# Reading a minibinder interface on a Streptomycetaceae cupin

A methionine sits in a loop of the target, a cupin from Streptomycetaceae, offering a hydrophobic side chain right after two charged arginines. An 88-residue minibinder lays two helices across this site. Every complex described here is a computed model, and every outcome is a prediction rather than a measurement.

Target sequence: MTTTPIEAVDLFSSALHIHPDGDVRATGRRMTGGDAGAWQIATFHVESDAEVHADHWEMHPEAEEAVCCLAGGVRLFLRPVEPSEAGEPGEAESMVRLTAGTAAIVPRGRWHRLELDAPSDLMSITLRTGTRLEPRTEAG

Starting binder: SRKKKIEEAKKEYKSYFEDLEELFEKVKKMPYSKEVESDLKMIEYLSKKLINMIDKFGGEKNPEFRELYKKVKKLIKKVEKAIKEDKQ

In silico complex, binder last:
């Protein structure tokens, strides 16, 4: 019987991947791909809007996303959704400000983006499969 | 240590590249559409960000990243060519 020693994982250098069978693995961050059902926990230290892709909208089609602020502060924006002809109600643009110890739950399929209030430590928890980015157009 | 940071970055950036390469291979087989164009532009953007990340470790001049750097540059060229061909 052989056991592997438990070693600390540096969350700012590795992501954790949680698999449907219960395995937890420390590995490289996935951006858009991956096995179905494997959740990623990714932790970032960020100093600027560019480091959080503030000029892009991001969307995760496979799950909701928890965006957690561990230190500093960020604003999370949800892109508006227009009402459909099939009678589905639209969604207004919204913003939530996160400070240390708070999180936002982004609905599945909702386009979102971040801007920093300060240098921050953030944690993203979602299924990365099928993640998409779109440039945000701003009036010049 | 710097050596440990380089090893961790190599693993992360290789995984990042493999995701982008896999996505490109799927997308290049699809007929033109606005969605294909959007995916190609996303791959291009993310690949260029990966180059910038590698450049923080010295880019192509760092032997630890030289092979990956070349692979990412090749992917960028393939993606840019695909974008041009889709705009016929």
């Amino acid at each position: 019987m052989t056991t592997t020693p438990i070693e600390a994982v540096d969350l700012f250098s590795s992501a954790l991947h949680i698999h449907p069978d219960g395995d937890v693995r420390a590995t490289g961050r996935r951006m858009t791909g991956g096995d179905a059902g494997a959740w990623q926990i990714a932790t970032f230290h960020v100093e600027s809007d560019a480091e959080v892709h503030a000029d892009h909208w991001e969307m995760h089609p496979e799950a909701e996303e928890a965006v957690c602020c561990l230190a500093g502060g960020v604003r999370l924006f949800l892109r508006p959704v227009e009402p459909s002809e099939a009678g589905e109600p639209g969604e207004a643009e919204s913003m939530v400000r996160l400070t240390a110890g708070t999180a936002a739950i982004v609905p599945r399929g909702r386009w979102h983006r971040l801007e920093l209030d300060a240098p921050s430590d953030l944690m993203s928890i979602t299924l990365r499969t099928g993640t998409r980015l779109e440039p945000r157009t701003e009036a010049g | 240590s710097r050596k440990k940071k380089i090893e961790e970055a190599k693993k992360e950036y290789k995984s990042y590249f493999e995701d982008l390469e896999e996505l490109f291979e799927k997308v290049k087989k699809m007929p033109y559409s606005k969605e294909v164009e959007s995916d190609l532009k996303m791959i291009e953007y993310l690949s260029k960000k990966l180059i910038n990340m590698i450049d923080k470790f010295g880019g192509e001049k760092n032997p630890e990243f030289r092979e990956l750097y070349k692979k990412v540059k090749k992917l960028i060229k393939k993606v840019e060519k695909a974008i041009k061909e889709d705009k016929q």

That methionine is M31. The binder's first helix runs past target S13 and along the loop from G28 to M31. Its second helix also meets M31, along with target A50, H53, H56, R132 and L133. Each mutant is made from and compared with the reference, the best design so far, beginning with the starting binder.

## E12V

What happens when a first-helix glutamate becomes valine? E12V is predicted to be neutral, so the reference stays. Binder E12 forms a salt bridge with target R29, whereas valine rests against R29 and S13. Binder S15 and Y16 gain hydrogen bonds to R29, while binder E8 loses one to target S13. The gains and losses may cancel.

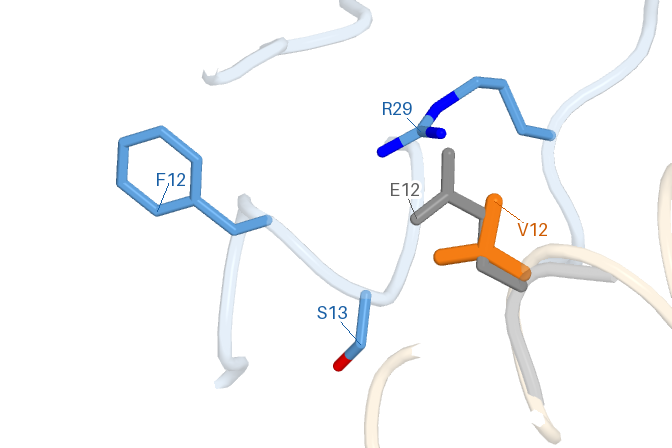
E12V beside target F12, S13 and R29, with the old side chain gray, the new one orange and target residues blue. Dashes in these pictures mark polar contacts in a single prediction; some don't hold up in repeat predictions, and the text doesn't count them.

## K49W

How does tryptophan fare in place of a second-helix lysine? The modelled interface improves, and K49W enters the reference. Tryptophan keeps the lysine's hydrogen bond to the target A50 backbone and its contact with H53, and also reaches target M31 and E51. Its broad ring probably covers more surface while still offering a hydrogen-bond donor.

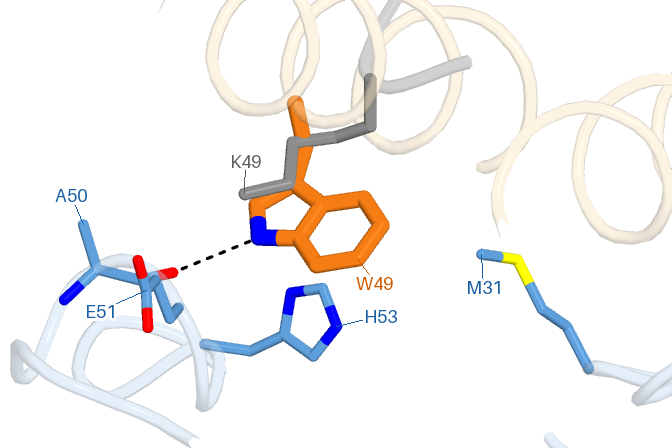
K49W among target M31, A50, E51 and H53.

## K56M

Can methionine stand in for a lysine farther along that helix? K56M is strongly disfavored by the calculation. Binder K56 pairs with target E51 in a salt bridge that uncharged methionine cannot make. The mutant cannot be placed reliably on the target, however, so there are no new contacts to explain so large a drop.

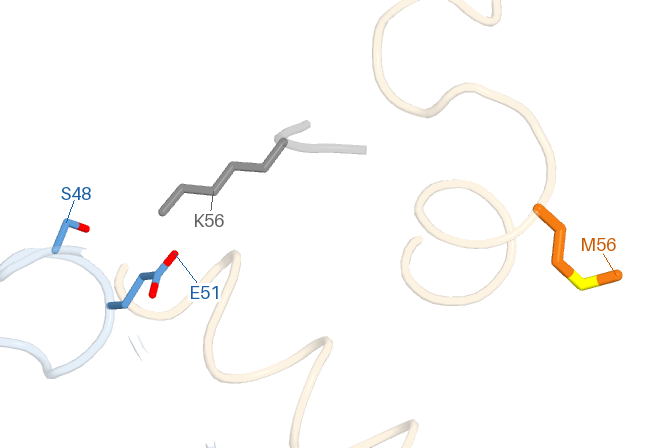
K56M near target S48 and E51.

## S15R and K56S

What if position 56 takes serine while position 15 takes arginine? With S15R and K56S, the modelled interface deteriorates. Binder R15 still touches target G28 but lacks the serine's hydrogen bond to the R29 backbone. Binder S56 gives up the salt bridge to target E51 and finds no lasting partner. Either loss could contribute.

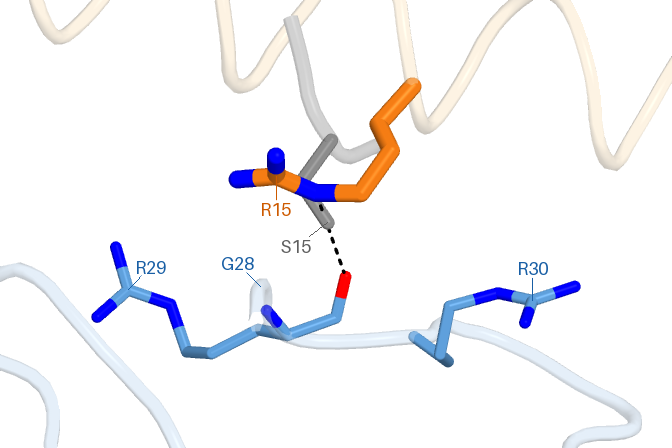
S15R beside target G28, R29 and R30.

## Y16Q

Does it matter if a first-helix tyrosine becomes glutamine? Y16Q makes little difference to the prediction and is not carried forward. Glutamine keeps the contact with target M31 but loses R29, while binder D19 gains a hydrogen bond to the target G33 backbone. An aromatic ring seems optional here.

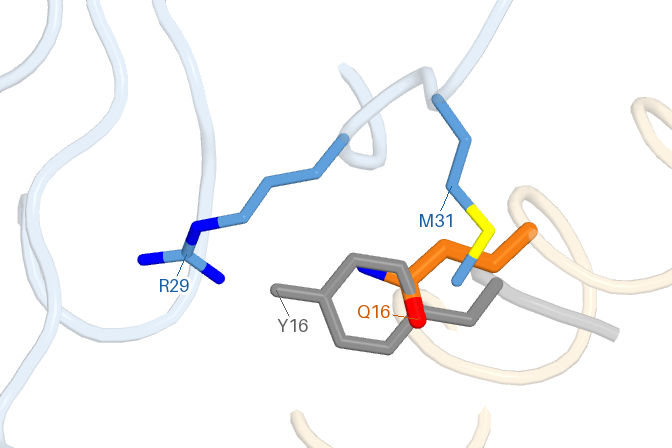
Y16Q with target R29 and M31.

## L23A and Y45Q

What comes of a smaller side chain on each helix? Together, L23A and Y45Q are predicted to be highly deleterious. Alanine only grazes target T32, which leucine lay against. Binder Y45 hydrogen-bonds to target H53 and fits against H53, H56 and L133; glutamine trades all this for contact with target P135. Losing the ring is a plausible cause, but neither replacement is tested alone.

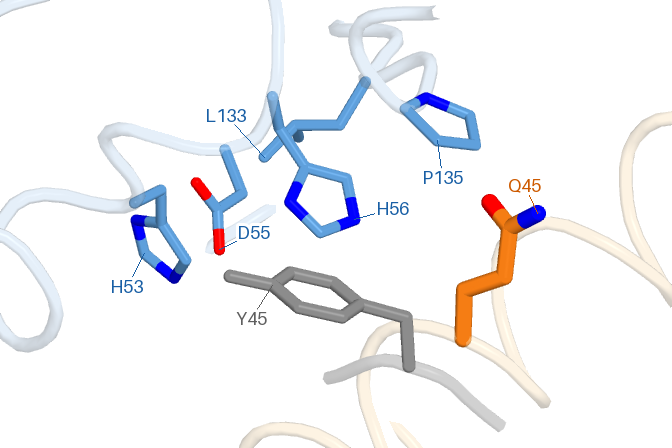
Y45Q among target H53, D55, H56, L133 and P135.

## D19A

And if a first-helix aspartate becomes alanine? The calculation disfavors D19A. Binder D19 makes a salt bridge with target R30 and hydrogen bonds to the backbone of M31 and T32, whereas alanine merely touches R30. A carboxylate can accept bonds from several backbone NH groups at once, which probably suits it to this loop.

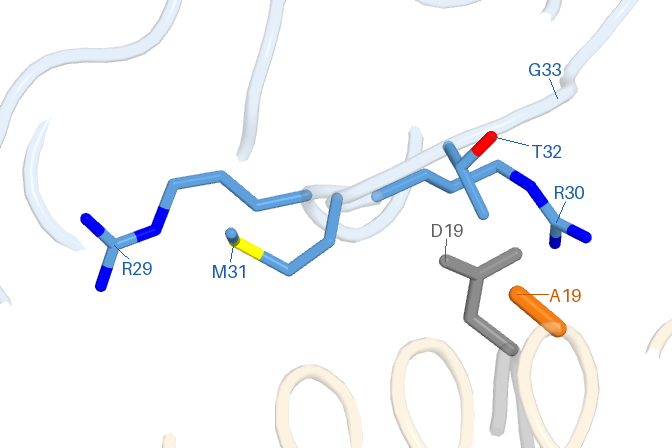
D19A along the target loop from R29 to G33.

## D39P and M42S

How does the second helix respond to D39P with M42S? The modelled interface deteriorates sharply. Proline loses the aspartate's salt bridge to target R132, and binder S38 loses its hydrogen bond there. Serine keeps the methionine's partners, target R132 and L133, and even bonds to the L133 backbone. Proline may strain the helix and serine offers less hydrophobic surface, but their effects cannot be separated.

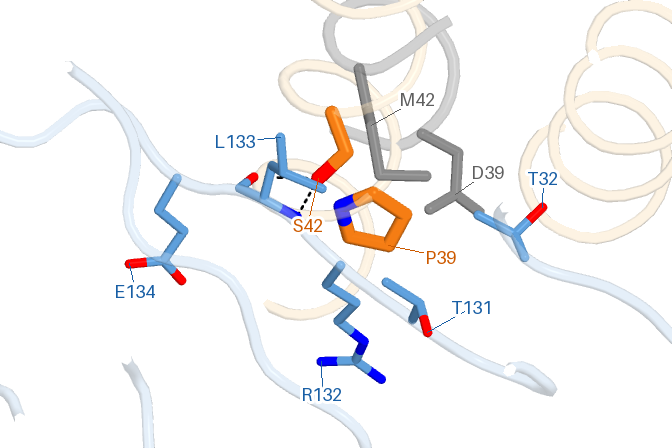
D39P and M42S near target T32, R132 and L133.

## W49H

Will histidine serve where tryptophan sits? W49H is predicted to be deleterious. The smaller ring retains target H53 but loses M31, E51 and the hydrogen bond to the A50 backbone. Being aromatic is apparently not enough without the reach of tryptophan.

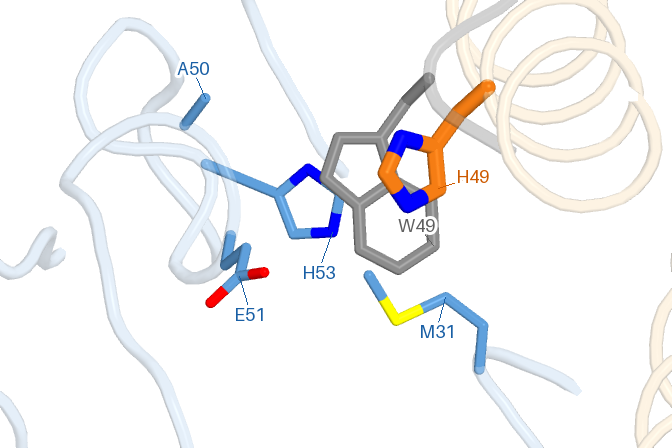
W49H beside target M31, A50, E51 and H53.

## E12V and D39S

What does E12V do when paired with D39S? The calculation favors this mutant, which becomes the reference. Valine again exchanges a salt bridge for packing against target S13 and R29, and binder Y16 gains a hydrogen bond to R29. Serine holds target R132 by a hydrogen bond in place of a salt bridge. The earlier neutral result for E12V hints that serine helps, but the background has since changed.

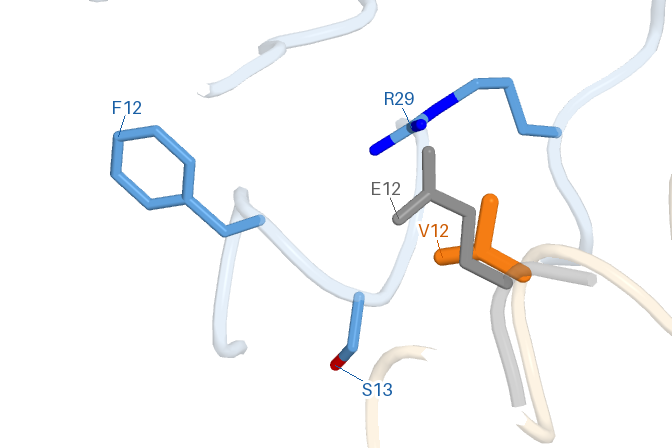
E12V next to target F12, S13 and R29.

## M42W and W49Y

Suppose position 42 takes tryptophan and position 49 tyrosine: what follows? M42W with W49Y is heavily disfavored by the calculation. Binder W42 keeps target L133 but exchanges R132 for T32, and binder S38 and S39 lose their hydrogen bonds to R132. Binder Y49 lacks the contact with target M31 and the bond to the A50 backbone. Either disturbed patch could be responsible.

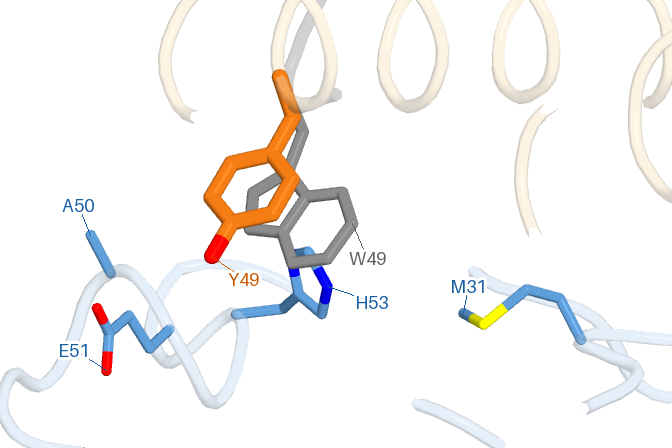
W49Y with target M31, A50, E51 and H53.

## V12E and D19E

How do two glutamates fare on the first helix? The modelled interface deteriorates with V12E and D19E. Binder E12 regains its salt bridge to target R29, and binder E19 keeps the aspartate's bonds while adding one to target T32. Nearby, binder S15 and L23 lose packing and Y16 loses a hydrogen bond. The longer side chain at 19 may disturb the fit, though the contacts do not settle this.

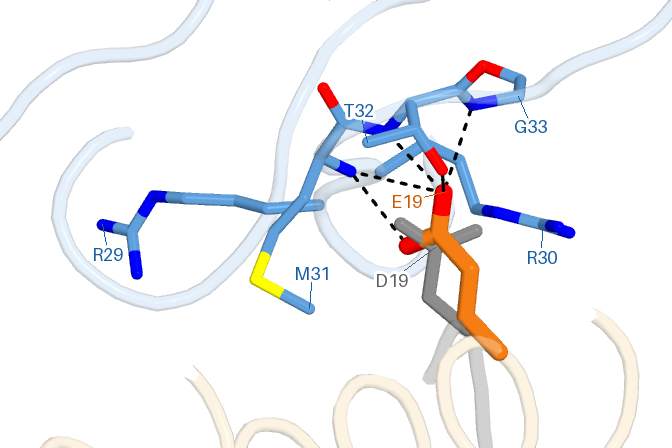
D19E beside target R29, R30, M31, T32 and G33.

## W49D

What about aspartate at position 49? W49D is predicted to be strongly deleterious, and no dependable bound arrangement emerges. A short carboxylate presumably cannot span target M31, E51 and H53 or donate the tryptophan's hydrogen bond, and E51 may repel it.

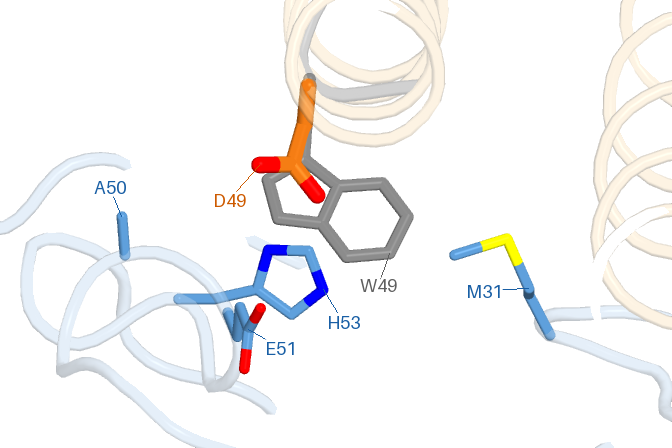
W49D near target M31, A50, E51 and H53.

## S15E and W49K

Where does the pairing of S15E and W49K lead? The calculation strongly disfavors it and finds no convincing placement for the binder. The replacements remove both the tryptophan and the serine that bonds to the target R29 backbone. The starting binder has a modelled interface with K49, so lysine alone may not explain the result.

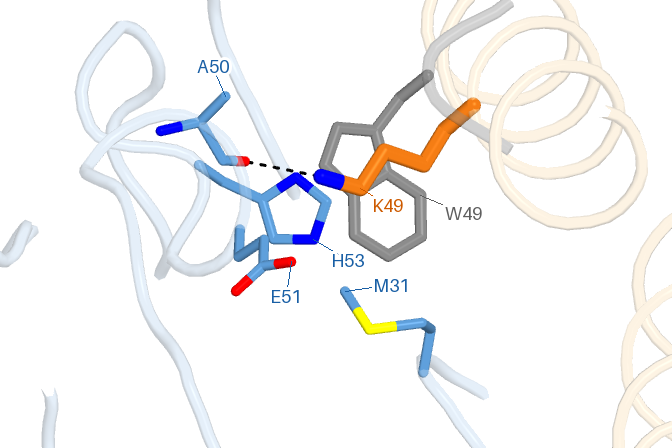
W49K among target M31, A50, E51 and H53.

## E8R and S39L

What is the effect of arginine at position 8 with leucine at 39? E8R with S39L is predicted to be beneficial, and both join the reference. Binder E8 sits near the like-charged target D10; arginine forms a salt bridge there and lies against target F12 and S13. Leucine swaps the serine's hydrogen bond for packing on target R132. Turning repulsion into attraction is an appealing explanation, though neither replacement is isolated. The salt bridge from binder K56 to target E51 disappears, so it seems dispensable here.

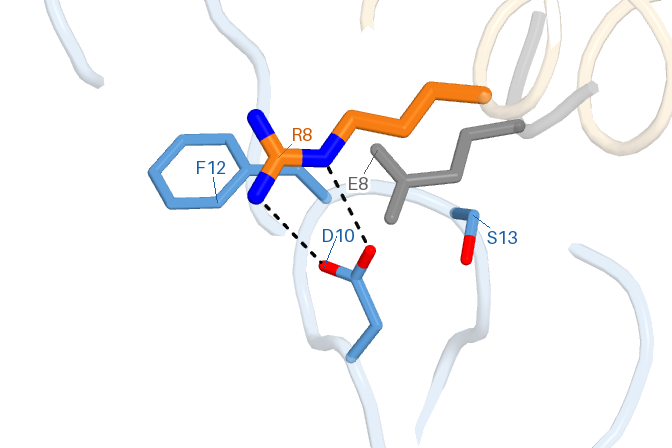
E8R beside target D10, F12 and S13.

## D19I and M53Y

How do isoleucine at 19 and tyrosine at 53 work together? With D19I and M53Y, the modelled interface deteriorates greatly and the binder shifts position. Isoleucine touches target R30 but makes none of the aspartate's polar bonds to the loop. Binder Y53 keeps the methionine's contact with target E51 and adds a bond to its backbone. The D19A result makes the lost carboxylate a likely contributor.

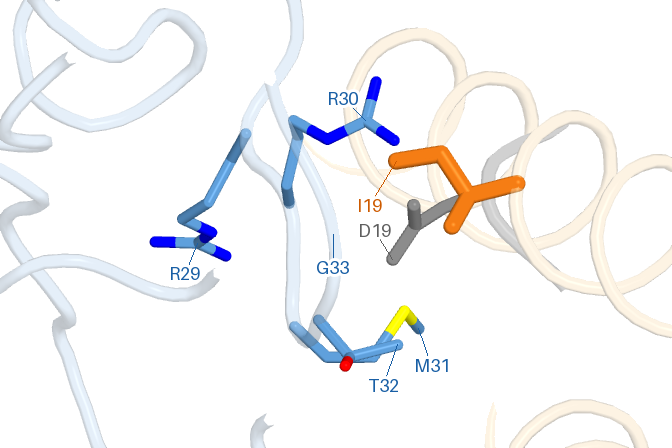
D19I along target residues R29 to G33.

## L39E

Does an acid at position 39 change the picture? L39E is neutral in the calculation, so leucine stays. Glutamate rests against target R132 as leucine does, without forming a salt bridge. Opposite charges placed side by side do not necessarily pair.

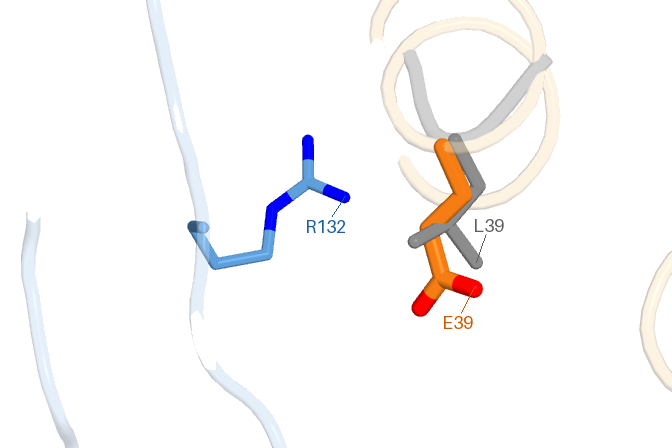
L39E next to target R132.

## The resulting binder

The best design is the E8R and S39L mutant, which differs from the start by E8R, E12V, D39L and K49W. The calculation strongly favors it over the starting binder and models its interface with confidence.

Final binder: SRKKKIERAKKVYKSYFEDLEELFEKVKKMPYSKEVESLLKMIEYLSKWLINMIDKFGGEKNPEFRELYKKVKKLIKKVEKAIKEDKQ

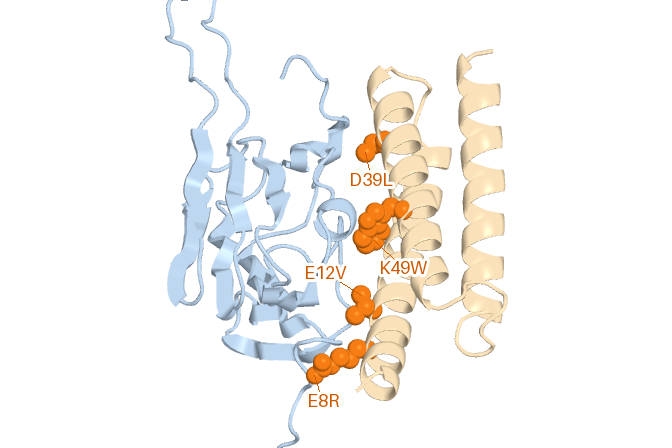
The whole final complex, with the target pale blue, the binder pale orange and side chains that differ from the start as orange spheres.

## What this target wants

The predictions most clearly favor two binder anchors. One is aspartate at 19, which pairs with target R30 and hydrogen-bonds to the backbone from M31 to G33. The other is tryptophan at 49, which covers target E51 and H53 and bonds to the A50 backbone. Every mutant that gives up either is disfavored.

On the less direct evidence of paired replacements, the predictions favor a positive side chain at binder position 8 facing target D10, a small hydrogen-bonding one at 15, and leucine at 23. They also favor methionine at 42 against target R132 and L133, and tyrosine at 45 against the target histidines. Binder positions 12, 16 and 39 look more tolerant and need no salt bridge.

The predictions argue against nonpolar residues at binder position 19, smaller or charged ones at 49, and probably proline within the second helix. They also favor keeping lysine at 56, although its contacts do not fully explain why.